# Refining a nanobody against an Lrp/AsnC ligand binding domain

The starting design is a 116-residue nanobody that lies across the strands and neighbouring helices of its target, an Lrp/AsnC ligand binding domain-containing protein from Pseudomonadota. All structures and binding effects described here are computed, not measured.

Target sequence: MINDRALGLGFGAVLFVQLKGTTQEEILAFEQALTDVKEIAQAQRLFGEPDYLLHVHTADLTSYQRLYDEKLSNLPNVARITSTLVMKELDLG

Starting nanobody: EVQLVESGGGQVETGGSLRLSCQASGSTSSIDDMAWFRQRPGKEREFVATIIFIYDITTYGSSVKGRFTISRDNAKSTVYLQMNSLKPEDTAVYYCYAEANFKLSWGQGTQVTVSS

Numbering runs sequentially along each chain and follows no antibody scheme. In the binding loop CDR1, Asp32 forms a salt bridge with target Arg80. CDR2 covers target Phe16, Thr82 and Thr84, while CDR3 reaches target Tyr68, Ile81 and Ser83. Framework residues rest against target Leu61, Gln65, Leu85 and Met87.

Each round makes two replacements in the reference, the best design so far.

## Round 1

Asp32Glu lengthens the acid touching target Arg80 and Thr82, and Phe102Met replaces a ring lying against target Ser73, Val78 and Ile81. With both included, the binder is predicted to outbind the starting design, and it becomes the reference.

Glu32 trades the salt bridge for a hydrogen bond to target Thr82, while Met102 keeps the ring's partners. Binder Glu99 gains contacts with target Tyr68 and Ile81, which may outweigh some lost CDR2 packing.

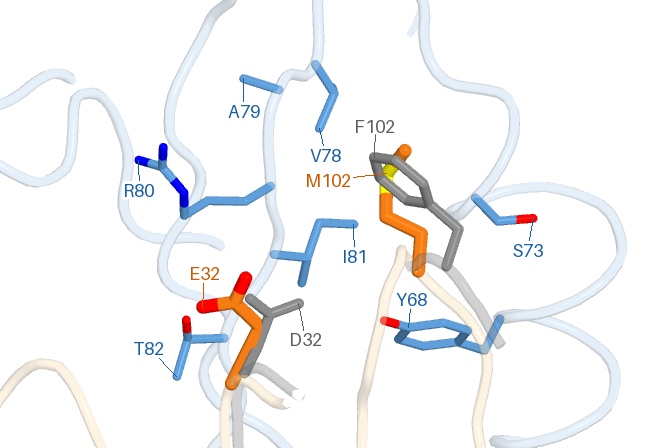
Phe102Met and Asp32Glu near target Val78, Arg80, Ile81 and Thr82, with old side chains gray, new ones orange and target residues blue. In every panel, a dashed line is a polar contact in that particular model; the text goes by what most predictions agree on, which may be fewer bonds.

## Round 2

Ile54Arg replaces a residue now lacking steady contact, and Tyr97Phe alters one that grazes target Tyr64. Swapping them in is expected to give a stronger binder, the new reference.

Arg54 forms a salt bridge with target Glu49 and packs against target Arg80 despite their like charges. Phe97 has no lasting contact, so the arginine is the likelier, though unproven, contributor.

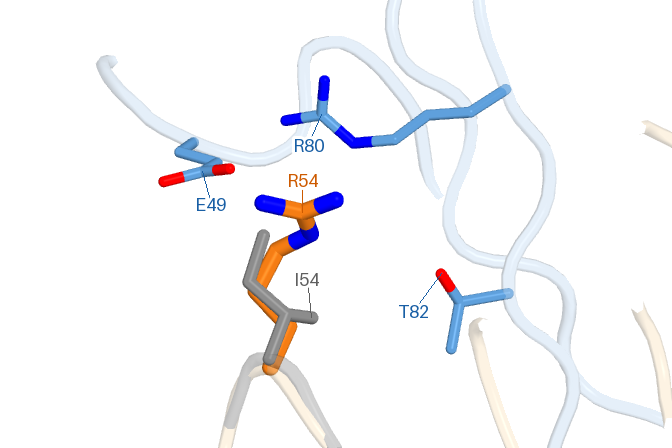
Ile54Arg with target Glu49, Arg80 and Thr82.

## Round 3

Glu32Ile removes the acid bonded to target Thr82. Glu99Tyr replaces another that hydrogen-bonds to target Tyr68 and to the side chain and backbone of target Ser83. Together they are a large predicted setback.

No reliable binding arrangement emerges. Isoleucine cannot hydrogen-bond through its side chain, and tyrosine probably cannot reproduce a carboxylate's network.

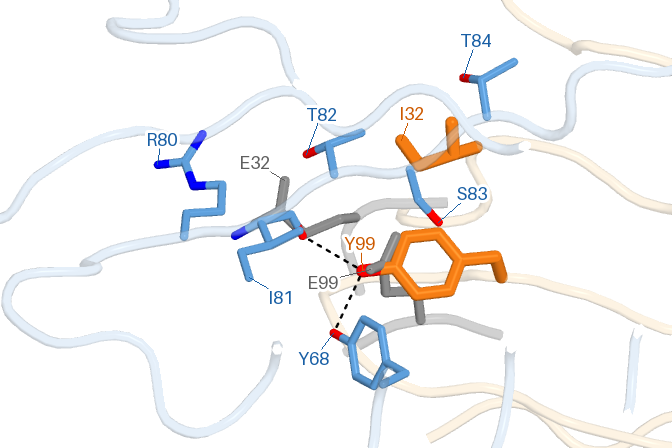
Glu99Tyr and Glu32Ile near target Tyr68, Thr82 and Ser83.

## Round 4

Ile52His changes a residue touching target Phe16, Thr82 and Thr84, and Met102Val shortens the chain against target Ser73, Val78 and Ile81. The pair seems to hurt predicted binding.

His52 gains a hydrogen bond to target Thr84 but leaves Phe16. Val102 loses target Val78 while meeting Tyr68 and Arg80. The new contacts may not repay the lost hydrophobic packing.

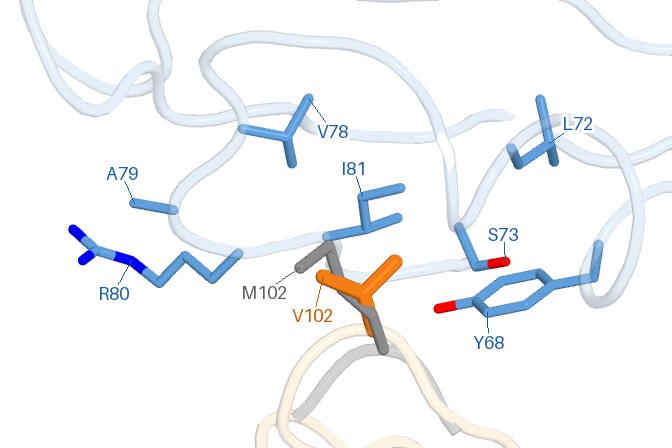
Met102Val among target Tyr68, Ser73, Val78 and Ile81.

## Round 5

Glu32Gln neutralizes the acid beside target Arg80, and Asp33Arg reverses the charge of a residue bonded to the backbone of target Ser83. Modelled binding deteriorates sharply.

The binder finds no convincing placement. CDR1 turning positive near target Arg80 is a plausible cause, as is arginine's bulk.

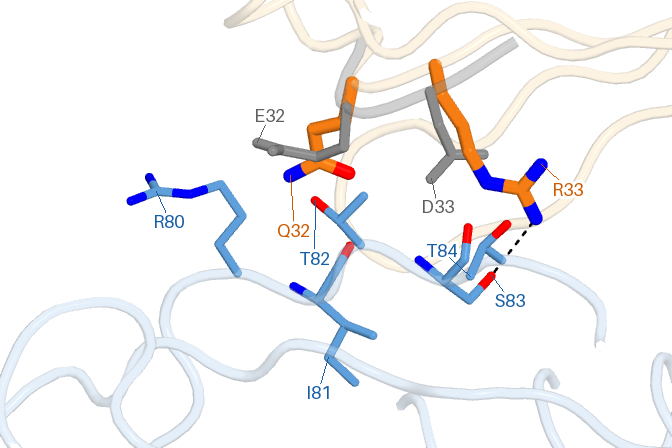
Glu32Gln and Asp33Arg near target Arg80, Thr82 and Ser83.

## Round 6

Tyr55His shrinks the ring against target Phe16, and Leu104Glu puts an acid where leucine meets target Gln65 and Tyr68. With these included, the binder is expected to fall far short of the reference.

Its position on the target is uncertain. Both replacements make packing residues more polar, and burying a charge could be particularly costly.

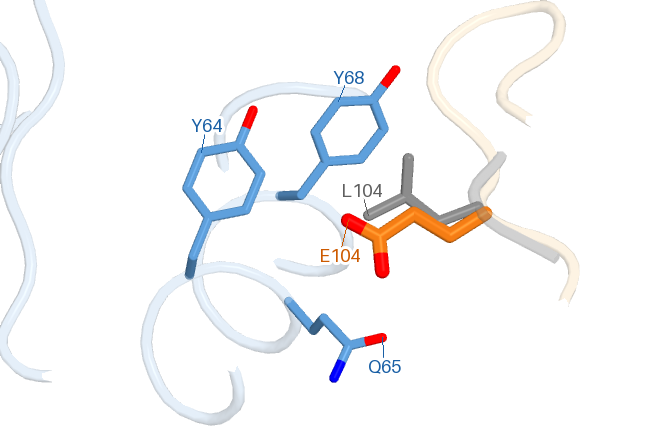
Leu104Glu, overlaid on the reference pose, with target Tyr64, Gln65 and Tyr68.

## Round 7

Asp33Tyr enlarges the residue bonded to the target's Ser83 backbone, and Leu104Pro replaces the leucine against target Gln65 and Tyr68. Swapping them in leaves a much weaker predicted binder.

No dependable pose results. Tyrosine may crowd the strand, while proline removes a backbone NH and could distort CDR3.

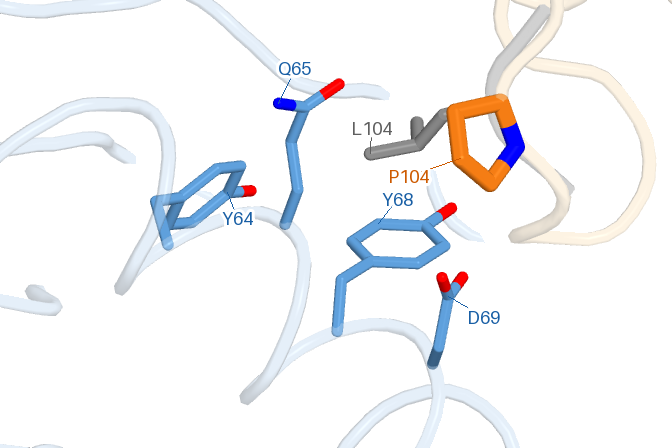
Leu104Pro, overlaid on the reference pose, near target Gln65 and Tyr68.

## Round 8

Asp33Thr places a small neutral residue at the target's Ser83 backbone, and Ile52Val trims the side chain touching target Phe16, Thr82 and Thr84. The pair is a predicted improvement and is carried forward as the reference.

Thr33 keeps the backbone hydrogen bond, and Val52 touches only target Thr84. Binder Tyr55 now reaches target Thr82 and bonds to Glu49, which binder Arg54 no longer bridges. Binder Phe37 gains target Phe11. The smaller valine may let its neighbours settle closer.

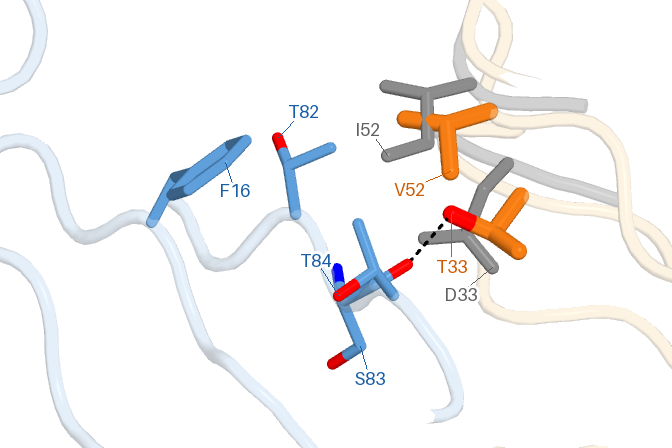
Ile52Val and Asp33Thr with target Phe16, Thr82, Ser83 and Thr84.

## Round 9

Thr33Gln lengthens the partner of target Ser83, and Tyr55His replaces the ring that touches target Phe16 and Thr82 and bonds to Glu49. These replacements seem to hurt computed binding badly.

Gln33 preserves the backbone bond, but His55 has no steady partner, and binder Phe37 and Phe47 lose some packing. Histidine may be too short to stand in for tyrosine.

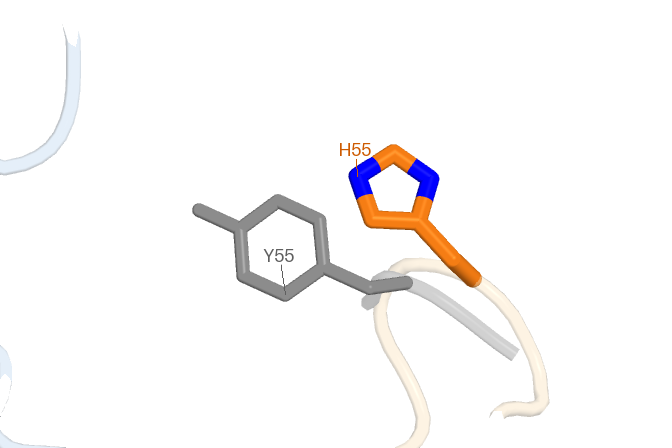
Tyr55His, with the old binder laid onto the new pose and no target residue close enough to draw.

## Round 10

Tyr55Ser removes the ring from target Phe16, Thr82 and Glu49, while Leu104Phe enlarges the residue against target Gln65 and Tyr68. Predicted binding deteriorates greatly.

Phe104 keeps leucine's partners and adds target Tyr64, but Ser55 makes no stable contact and binder Ile57 leaves target Phe16. Extra helix packing apparently cannot offset a loosened CDR2.

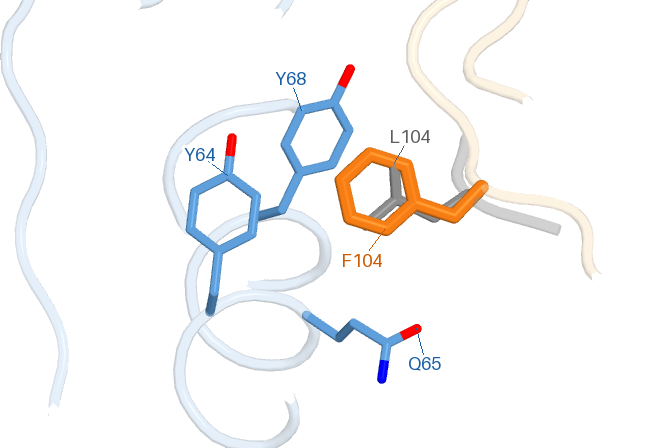
Leu104Phe with target Tyr64, Gln65 and Tyr68.

## Round 11

Glu32Ala removes the hydrogen-bond partner of target Thr82, and Arg54Ile restores the original residue. Both old side chains touch target Arg80. With this pair, the binder is predicted to underperform the reference by far.

Ala32 merely packs against target Thr82, Ile54 disengages, and binder Tyr55 loses target Glu49 and Thr82. The long polar chains may help hold both loops in place.

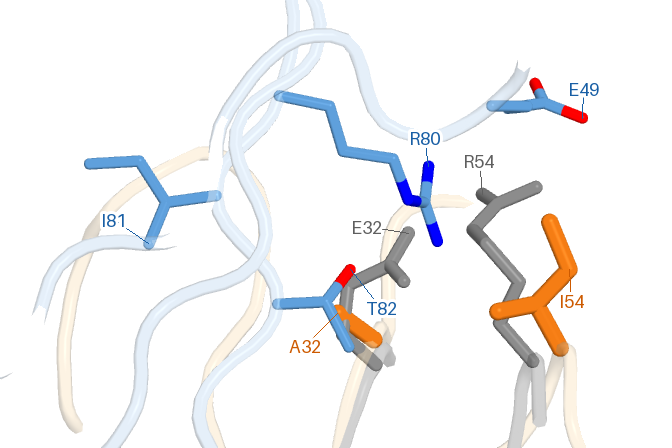
Glu32Ala and Arg54Ile with target Glu49, Arg80 and Thr82.

## Round 12

Glu32Trp puts a large ring system beside target Arg80 and Thr82, and Met102Tyr replaces the chain now touching target Val78 and Ile81. The expected result is a far weaker binder.

No trustworthy arrangement is found. The starting design accommodates phenylalanine at 102, so tyrosine's hydroxyl or the loss of Glu32 is a likelier cause than a ring there.

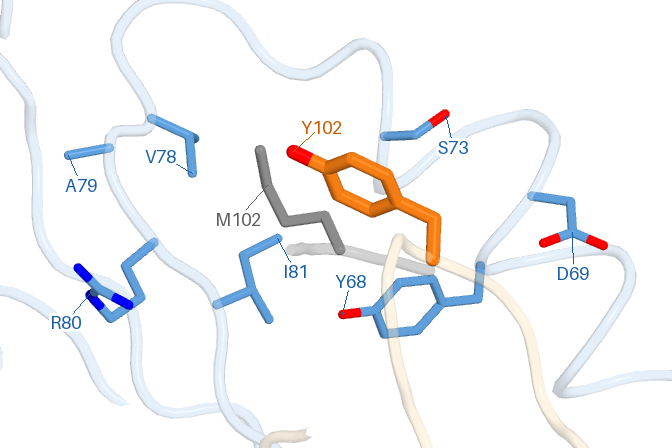
Met102Tyr near target Ser73, Val78 and Ile81.

## Round 13

Val52Leu enlarges the residue on target Thr84, and Glu99Leu removes the acid bonded to target Tyr68 and Ser83. Together they are a severe setback for modelled binding.

The complex has no well-defined pose. Leucine at 99 offers bulk without side-chain hydrogen bonds, which probably matters more than the conservative change at 52.

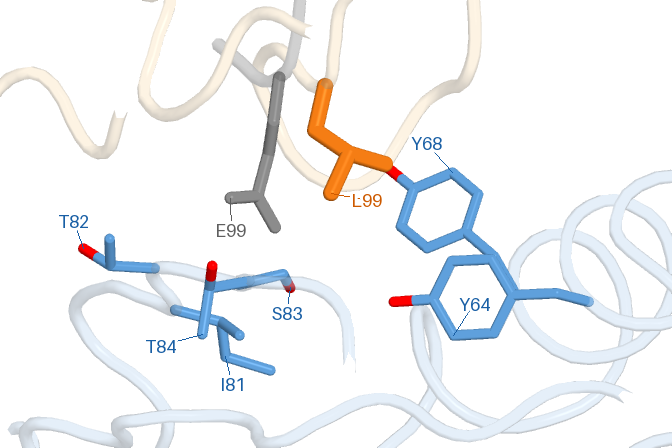
Glu99Leu near target Tyr68, Ile81 and Ser83.

## Round 14

Arg54Ile shortens the chain against target Arg80, and Glu99Asn puts an amide between target Tyr68 and Ser83. The combination appears very harmful to predicted binding.

The binder cannot be placed with confidence. Asparagine is polar but shorter and uncharged, so it may fail to span both partners. Losing Arg54 could also contribute.

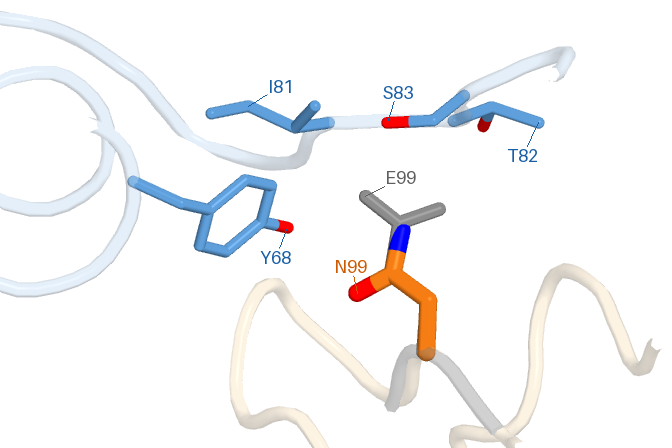
Glu99Asn, overlaid on the reference pose, near target Tyr68 and Ser83.

## Round 15

Arg54Trp replaces the arginine on target Arg80, and Ile57Pro replaces a residue touching target Phe16. Computed binding deteriorates steeply.

Trp54 reaches target Phe16 and hydrogen-bonds to Thr82, but Pro57 lacks steady contact. Binder Val52 loses target Thr84, and binder Tyr55 loses target Glu49 and Thr82. Either bulk or backbone rigidity may rearrange CDR2.

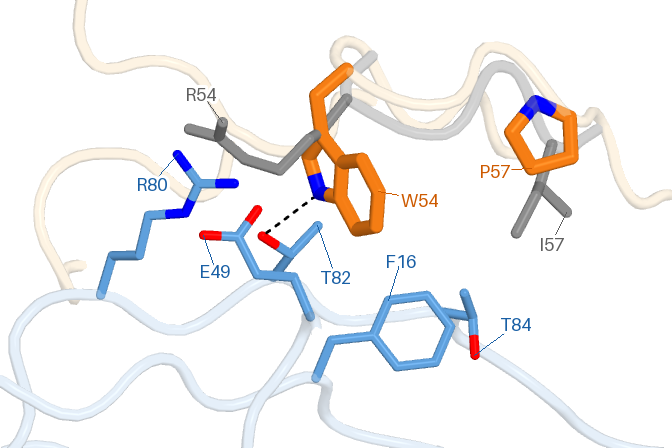
Arg54Trp and Ile57Pro with target Phe16, Glu49, Arg80 and Thr82.

## Round 16

Thr33Phe replaces the residue bonded to the target's Ser83 backbone, and Arg54Ile again changes the neighbour of target Arg80. With both included, the binder is expected to trail the reference by a wide margin.

Phe33 packs against target Ser83 without the bond, and Ile54 only brushes target Arg80 and Thr82. Binder Tyr55 loses its bond to target Glu49 and some framework contacts vanish, suggesting that the binder shifts.

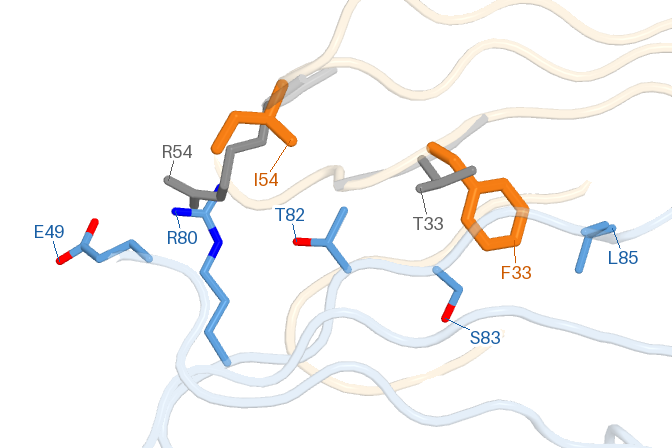
Arg54Ile and Thr33Phe near target Glu49, Arg80 and Ser83.

## Round 17

Tyr55Phe deletes the hydroxyl from the residue bonded to target Glu49, and Glu99Asn again shortens the partner of target Tyr68 and Ser83. Swapping them in leaves predicted binding much weaker.

No credible pose emerges. Polar anchors in two loops are probably weakened together, so the hydroxyl's own worth stays unknown.

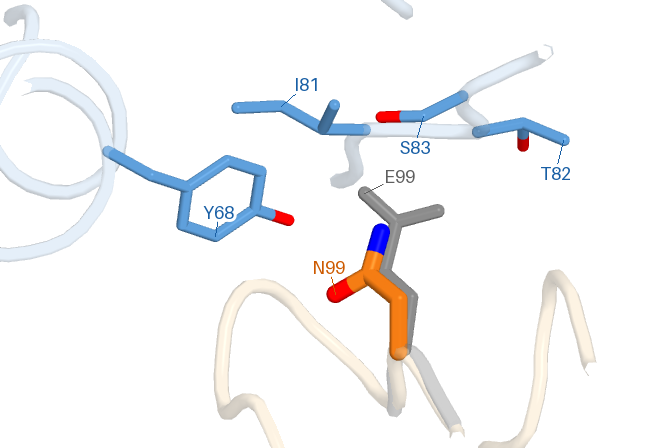
Glu99Asn, laid onto the reference pose, with target Tyr68, Ile81 and Ser83.

## Round 18

Thr50Ile changes a residue that grazes target Leu85, and Val52Asp puts an acid in place of the valine on target Thr84. The pair is a predicted setback.

Ile50 packs against target Thr84 and Leu85, Asp52 touches Thr82 instead, and binder Tyr55 loses its bond to target Glu49. The cost of burying a charge may outweigh the added packing.

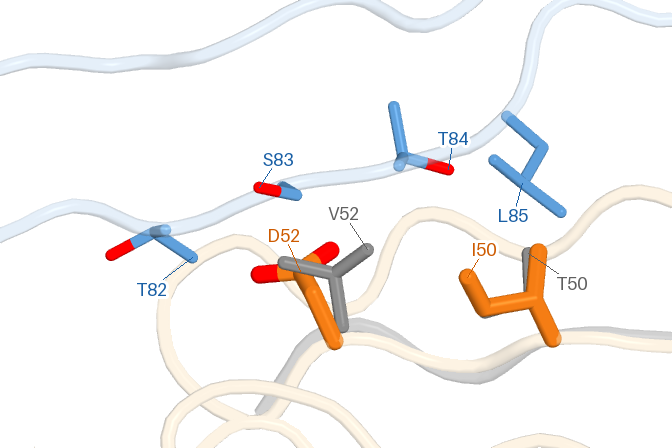
Val52Asp and Thr50Ile with target Thr82, Thr84 and Leu85.

## The resulting design

The best design is the reference from round 8, carrying Asp32Glu, Asp33Thr, Ile52Val, Ile54Arg, Tyr97Phe and Phe102Met. It is predicted to bind far better than the starting design, with a confidently modelled interface.

Final nanobody: EVQLVESGGGQVETGGSLRLSCQASGSTSSIETMAWFRQRPGKEREFVATIVFRYDITTYGSSVKGRFTISRDNAKSTVYLQMNSLKPEDTAVYYCFAEANMKLSWGQGTQVTVSS

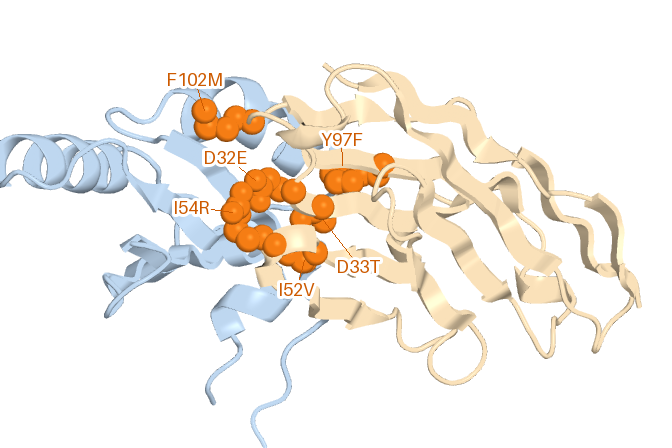
The whole final complex, with the target pale blue, the binder pale orange and side chains that differ from the start as orange spheres.

## What this target wants

Because the replacements come in pairs, each positional preference is an inference. Along the target strand from Arg80 to Thr84, the predictions favor well-fitted polar groups: an acid at binder position 32 beside target Arg80 and Thr82, a small hydrogen-bonding residue at 33 for the Ser83 backbone, and glutamate at 99 linking target Ser83 to Tyr68.

In CDR2 they favor a compact hydrophobic residue at 52, arginine at 54, tyrosine at 55 to reach target Phe16 and Glu49, and isoleucine at 57. In CDR3, methionine at 102 suits target Val78 and Ile81, and leucine at 104 suits target Gln65 and Tyr68. Framework Phe37, Arg45, Phe47 and Trp106 complete the interface around target Leu61 and Leu85, though they are never varied.

The predictions disfavor losing the acids at 32 and 99, large residues at 33, smaller rings or side chains at 55, polar residues at 52, a charge at 104, and proline at 57 or 104. Above all, they disfavor new contacts gained at the expense of those the neighbouring residues already make.